# Fitting a minibinder to a plant tRNA-intron lyase

The surface this binder covers has a helix, a neighboring beta strand and the loops around them, with nonpolar and charged side chains lying close together. It belongs to a tRNA-intron lyase from the plant order Lamiales, and the sequence used here may be a single domain of the enzyme.

Target sequence: MAPRWKGKAAEAKAFAEPMSKIVSRLRSSLTESNSQGLLSGCSVLLAAGPEQTELFNHACFGRPVITSEKDKQWFQLSLEESLYLCSVMKCIKIVGENKCVKDEEQLWHYMTSKRAGFPILFKAYSHLRMKNWVVRAGSQYGVDFVAYRHHPALVH

Starting binder: NQEILEKTDEKLVKLLDKIDEMAEEMEKEDEEREKVMEIEEGGKPLIYLYPFIRKDKGTGNVIIYLKIKIKN

Structure prediction before any mutation:
Amino acid sequence: MAPRWKGKAAEAKAFAEPMSKIVSRLRSSLTESNSQGLLSGCSVLLAAGPEQTELFNHACFGRPVITSEKDKQWFQLSLEESLYLCSVMKCIKIVGENKCVKDEEQLWHYMTSKRAGFPILFKAYSHLRMKNWVVRAGSQYGVDFVAYRHHPALVH
Amino acid sequence: NQEILEKTDEKLVKLLDKIDEMAEEMEKEDEEREKVMEIEEGGKPLIYLYPFIRKDKGTGNVIIYLKIKIKN
């Protein structure tokens, strides 16, 4: 007896789950752990536990950062991703280098000064996420965003 | 000022909704769709949206590539 499809079938089933459920679970997990992101330059760094790592990957929030630490995974979030999680999903707080939490007005001012056209870019990002698109950075394609109806691992 | 910003936001949401509609129409087997969309104020374009939308034949996944240009 050889389950030839087990690995591939299980992976396909996991990626077929509605994006709204994956994002809802991520929101709950980040809220429960009182997650904080560290704002630096044009990105936010956030440490994730094992469950959150899976949810970040499945919802395509951020990029994993390669470190020597094995017991937690760091993610680098774009300004749009971090503000969406902070202001729309209300599941993370964002702190500066002085460890002080920045409120939404402070974040908006900072991010607008750091990224040309940020208000419009964030509104587009937020709209797509609210419509349950998987939204990735698009710089590899010379665009601002690439949005997928389903997880990009289902694009071959 | 504030009134102008609110009207720009309303126009942006309408254009983003149009992009969603174009993506939904891809279920009708369109391979690619591309369109330039503009938001104007005082007769001058301020924001350009360049969506390029395709459907992956192997998986049926729909993909939007979105470029946004903002002028002074």

The binder has 72 residues, so every residue numbered above 100 below belongs to the target. In the starting design, the binder's first helix lies along the target helix that carries Ile120, Lys123, His127 and Lys131. Its third strand pairs, backbone to backbone, with the target from Asp144 to Arg149.

Each variant is built on the best design so far, called the parent. All structures and binding effects here are computed predictions, not measurements.

## 1. D9Q

D9Q, in the binder's first helix, leaves predicted binding about the same. Asp9 forms a salt bridge with the target's Lys123. Neutral Gln9 gives that up, but still rests against the lysine and hydrogen bonds to the backbone of Pro119. The exchange appears roughly even, and the starting design remains the parent.

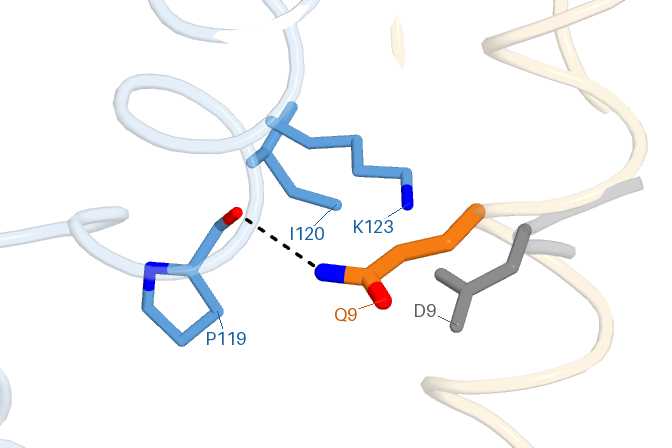
D9Q beside Pro119, Ile120 and Lys123, with the old side chain in gray, the new one in orange and target residues in blue. Throughout, dashed lines are the polar contacts of just the one model drawn; a bond that most other predictions lack is treated as absent in the text.

## 2. D20I/L66V

D20I/L66V scores level with the parent and is not kept. In the first helix, Asp20 hydrogen bonds to His127 and Trp133, whereas Ile20 lies against Leu128, Lys131 and Trp133. Nonpolar contact may compensate for the lost bonds. In the third strand, Val66 preserves the backbone pairing of Leu66 with Asp144 and Phe145.

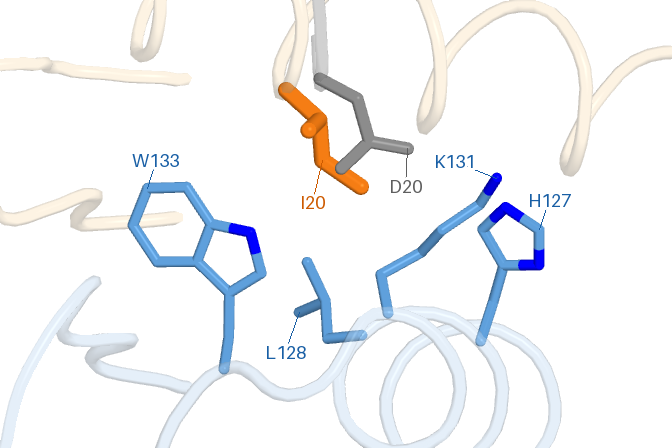
D20I with target residues His127, Leu128, Lys131 and Trp133.

## 3. R54K/L66V

R54K/L66V is expected to have little effect on affinity, so the parent stays. Arg54, in the second strand, only grazes Val155, and Lys54 makes no lasting contact with the target. Val66 again maintains the strand pairing, which makes sense for a residue that is well suited to beta strands.

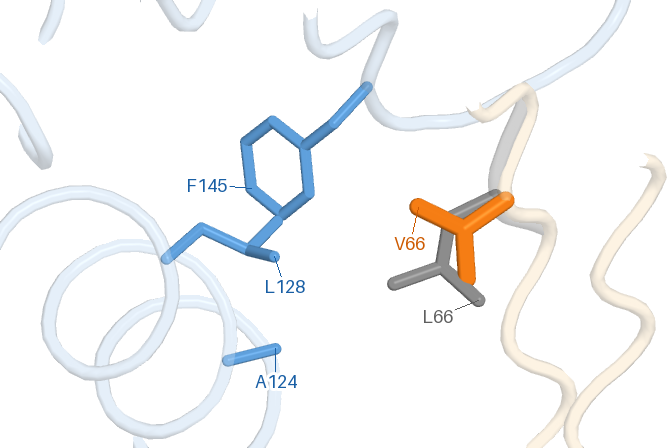
L66V with target residues Ala124, Leu128 and Phe145.

## 4. L66R/I68R

With L66R/I68R, predicted binding is far weaker, and the pair is discarded. In the parent, both third-strand residues make backbone hydrogen bonds to Asp144, and Ile68 sits against Leu121. The variant cannot be placed reliably on the target, so its contacts are unknown. A likely explanation is that long, charged side chains are costly to bury in a largely nonpolar site, though either arginine could be mainly responsible.

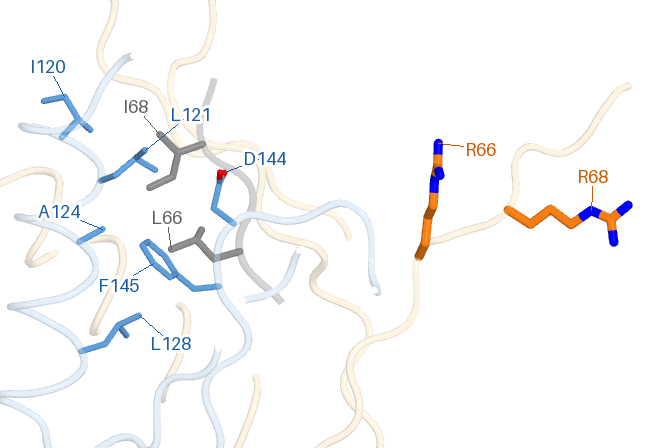
L66R/I68R laid onto the parent's pose, with target residues Ile120, Leu121, Ala124, Leu128, Asp144 and Phe145.

## 5. V13L/D20L

The first-helix pair V13L/D20L is expected neither to help nor to hurt, and is set aside. Leu13 reaches His127 more fully than valine does. Leu20 trades the aspartate's hydrogen bonds for contact with Leu128, Lys131 and Trp133, much as isoleucine does. This patch seems to accept a branched hydrophobic residue without rewarding it.

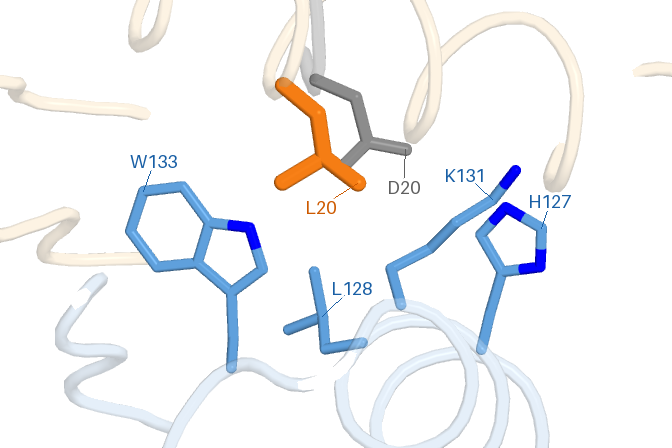
D20L with target residues His127, Leu128, Lys131 and Trp133.

## 6. D17Q/I70L

D17Q/I70L is about as likely to bind as the parent, by the model, and does not replace it. In the helix, Gln17 loses the salt bridge from Asp17 to Lys131 and only brushes His127. Near the end of the third strand, Leu70 covers Gly117 and Ile120 just as Ile70 does. The salt bridge therefore looks dispensable in this setting.

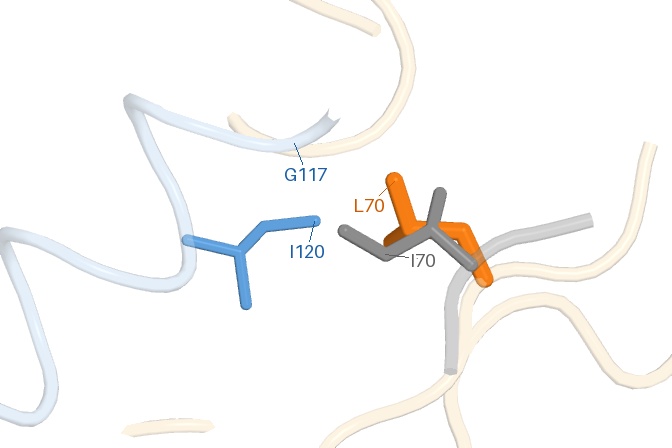
I70L with target residues Gly117 and Ile120.

## 7. Y65T

Y65T makes no appreciable difference to predicted binding, and the parent stands. From the third strand, Tyr65 touches Tyr141, Val143 and Val146. The smaller threonine retains the valines but no longer reaches Tyr141. Either that contact contributes little, or threonine's preference for strands offsets its loss.

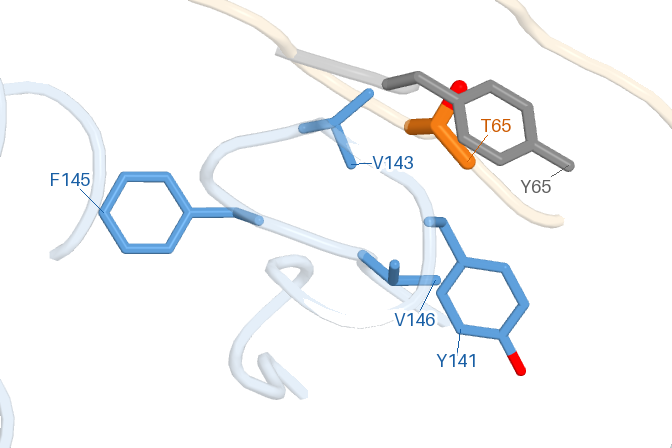
Y65T with target residues Tyr141, Val143, Phe145 and Val146.

## 8. D9Q/I47V

D9Q/I47V is expected to enhance affinity and becomes the new parent. Gln9 again swaps the Lys123 salt bridge for a hydrogen bond to the Pro119 backbone. In the second strand, Val47 largely withdraws from Ile120, which Ile47 contacts. Meanwhile the binder's helix gains contacts: Leu5 with Pro119, Thr8 with Ile120 and Val13 with Lys123.

Since D9Q alone is neutral, the gain comes from I47V or from the combination. Perhaps the smaller valine leaves room for the helix to settle against the target.

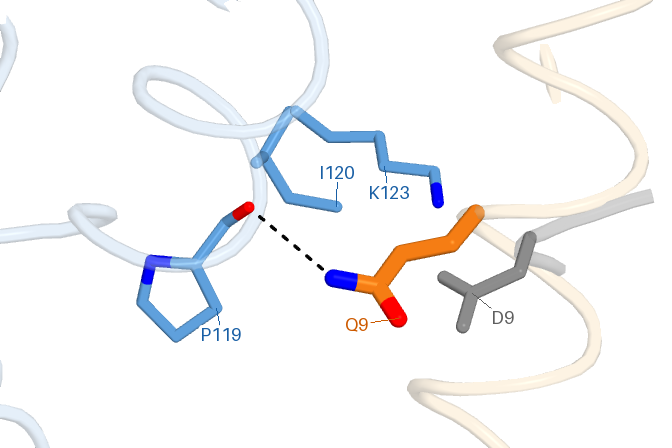
D9Q with target residues Pro119, Ile120 and Lys123.

## 9. L12N/I70S

L12N/I70S scores below the parent and is dropped. Leu12 in the helix and Ile70 in the third strand both lean on Ile120, and also touch Lys123 and Gly117, respectively. Neither polar replacement stays in contact with the target, and Leu5, Thr8 and Gln9 lose interactions with Pro119 and Ile120 too. This suggests that the area around Ile120 needs nonpolar cover, although the two substitutions cannot be judged separately.

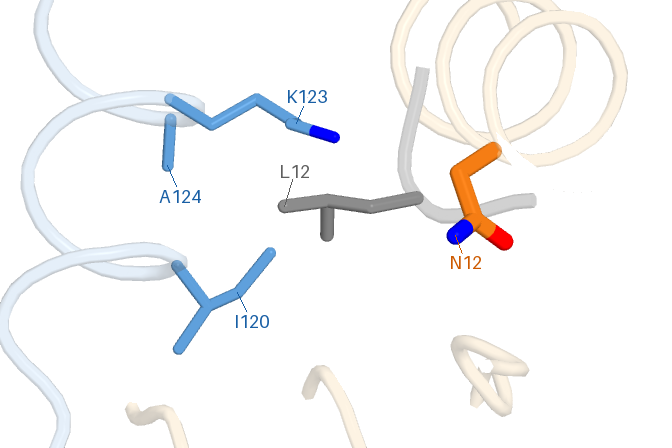
L12N with target residues Ile120, Lys123 and Ala124.

## 10. I4L/K71L

Predicted binding is stronger with I4L/K71L, and both substitutions are carried forward. Position 4 lies early in the first helix and position 71 at the end of the third strand. Neither engages the target consistently, before or after. Binder residue Ile68 does gain contact with Phe145, but the contacts do not really explain the improvement.

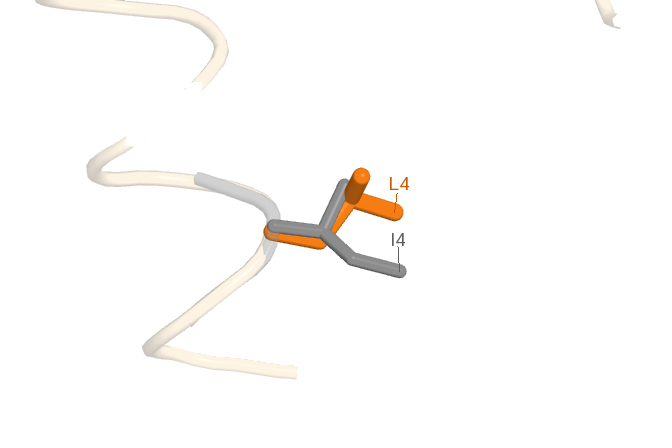
I4L, with no target residue close enough to be drawn.

## 11. D20E

D20E scores above the parent and takes its place. Glutamate keeps the aspartate's charge and its hydrogen bonds to His127 and Trp133, while its longer side chain also lies against Lys131 and Trp133. Along the same helix, Leu12 now reaches Ala124 and Asp17 hydrogen bonds to His127. As the only substitution, D20E earns the credit, probably because the extra methylene adds packing without sacrificing polar interactions.

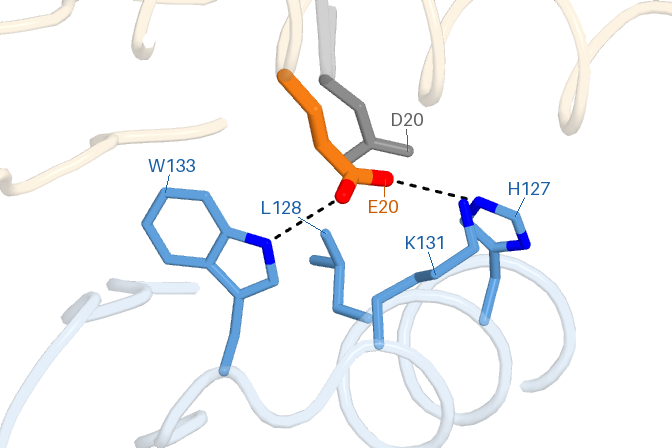
D20E with target residues His127, Leu128, Lys131 and Trp133.

## 12. V13I/E20M

V13I/E20M leaves expected affinity essentially unchanged, so Val13 and Glu20 stay. Ile13 touches Lys123 and His127 as valine does. Met20 loses the glutamate's hydrogen bonds but nestles against Leu128, Lys131 and Trp133, and the salt bridge from Asp17 to Lys131 disappears. Methionine and glutamate are both long and flexible, which hints that reach matters more than charge here.

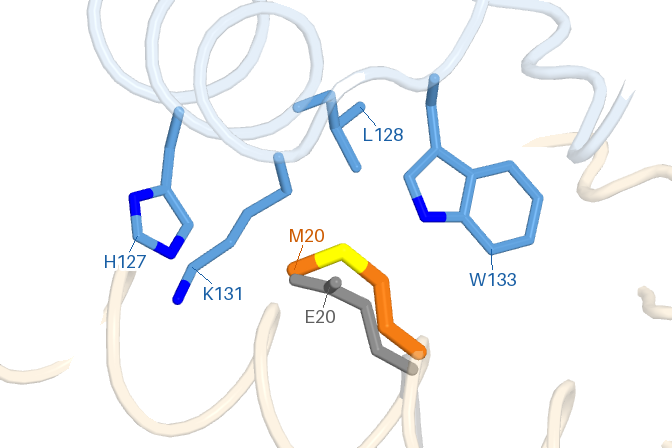
E20M with target residues His127, Leu128, Lys131 and Trp133.

## 13. Y65T/I68L

The third-strand pair Y65T/I68L scores about the same as the parent and is not adopted. Thr65 once more gives up Tyr141 while holding on to Val143 and Val146. Leu68 loses contact with Phe145 but retains Leu121 and the backbone hydrogen bond to Asp144. The strand seems to tolerate modest side-chain changes while its pairing survives.

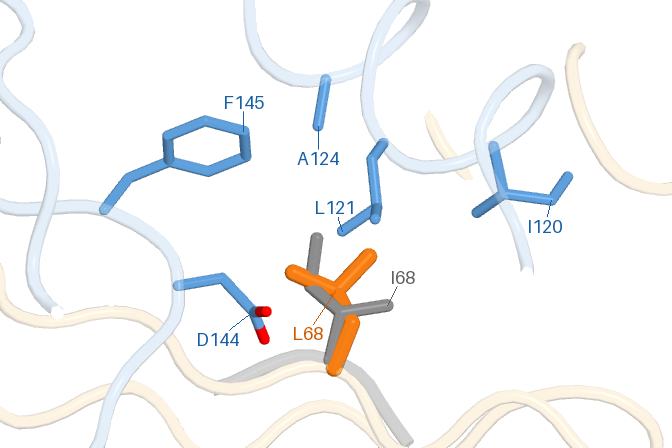
I68L with target residues Ile120, Leu121, Ala124, Asp144 and Phe145.

## 14. I64P/K67P

I64P/K67P is far less likely to bind, by the model, and is rejected. In the parent's third strand, Ile64 touches Trp133 and pairs with the backbone of Ala147, while Lys67 contacts Val143 and forms a salt bridge with Asp144. The prediction offers no trustworthy arrangement for the variant complex. Proline lacks a backbone NH and fits poorly within a beta strand, so one or both substitutions probably disrupt the pairing or the binder's own fold.

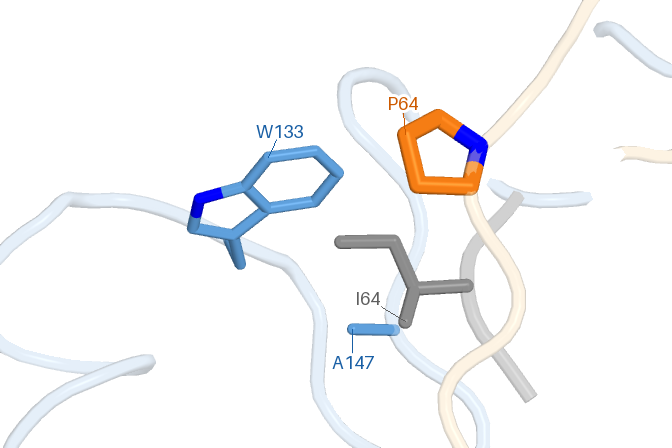
I64P laid onto the parent's pose, with target residues Trp133 and Ala147.

## 15. Q9I/E20D

Q9I/E20D is expected to reduce affinity, and the parent is retained. Ile9 touches Ile120 and Lys123, but its side chain cannot make the glutamine's hydrogen bond to Pro119. Asp20 still bonds to His127 and Trp133, yet lacks the glutamate's packing, and the contacts from Leu12 to Ala124 and Asp17 to His127 vanish. Undoing D20E plausibly accounts for some of the decline, while the share due to Q9I is unknown.

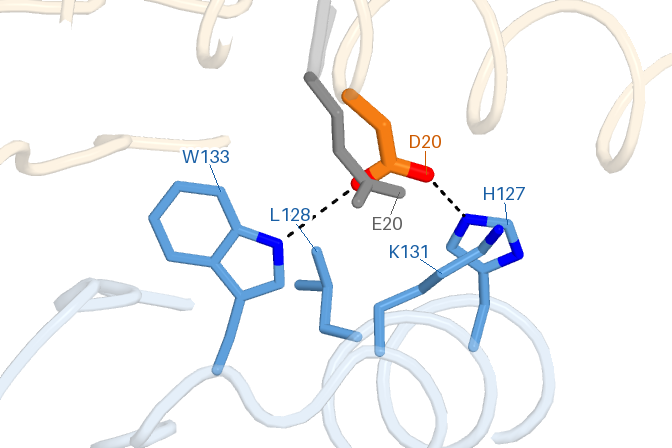
E20D with target residues His127, Leu128, Lys131 and Trp133.

## 16. L12F/E20Y

L12F/E20Y, which puts two aromatic rings on the first helix, is expected to hurt binding severely and is not kept. Phe12 touches Ile120, Lys123 and Ala124, as leucine does. Tyr20 remains against Lys131 and Trp133 but loses the glutamate's hydrogen bonds. Elsewhere, Thr8 parts from Ile120, Gln9 from the Pro119 backbone and Ile68 from Phe145. These scattered losses suggest that added bulk shifts the binder, though neither ring is tested alone.

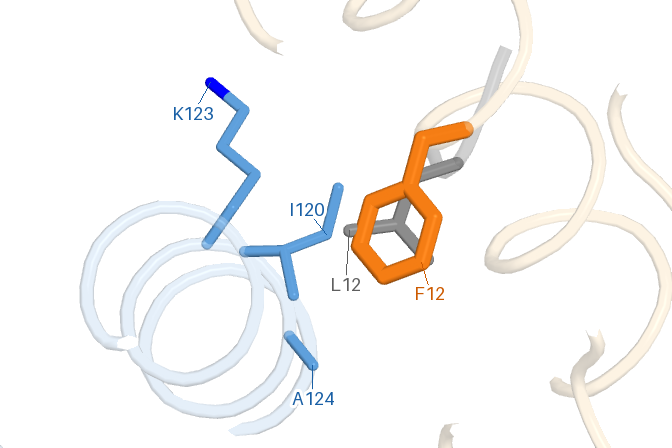
L12F with target residues Ile120, Lys123 and Ala124.

## The resulting design

The best design is variant 11, which carries I4L/D9Q/D20E/I47V/K71L. Its predicted binding is far stronger than that of the starting design, and its interface is modelled with confidence.

Final binder: NQELLEKTQEKLVKLLDKIEEMAEEMEKEDEEREKVMEIEEGGKPLVYLYPFIRKDKGTGNVIIYLKIKILN

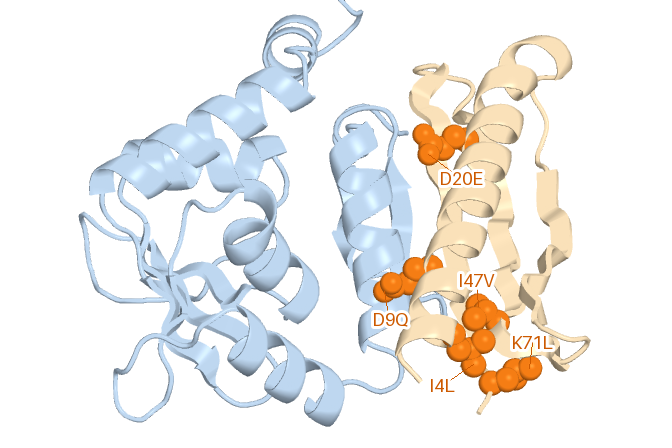
The final complex, with the target in pale blue, the binder in pale orange and side chains that differ from the start as orange spheres.

## What this target wants

The predictions favor an unbroken binder strand that pairs with the target from Asp144 to Arg149. Binder positions 62, 64, 66 and 68 supply the backbone hydrogen bonds and carry aliphatic side chains, while Asn61 bonds to the backbone of the adjoining target loop. There is latitude for valine at 66, threonine at 65 and leucine at 68 or 70.

Against the target helix, the predictions favor medium-sized nonpolar residues such as binder Leu12 and Ile70 around Ile120, with Leu16 covering Ala124 and His127. Position 20, facing Lys131 and Trp133, does best with a long, flexible side chain: glutamate improves on aspartate, and methionine alongside V13I is comparable. Gln9 with Val47, and Leu4 with Leu71, are supported as pairs.

The changes to avoid are also known only from pairs: arginines at 66 and 68, prolines at 64 and 67, aromatic rings at 12 and 20 and, less severely, small polar residues at 12 and 70 or isoleucine at 9 with aspartate at 20. Overall, the predictions favor keeping the strand pairing and nonpolar cover intact while adjusting side-chain length in small steps.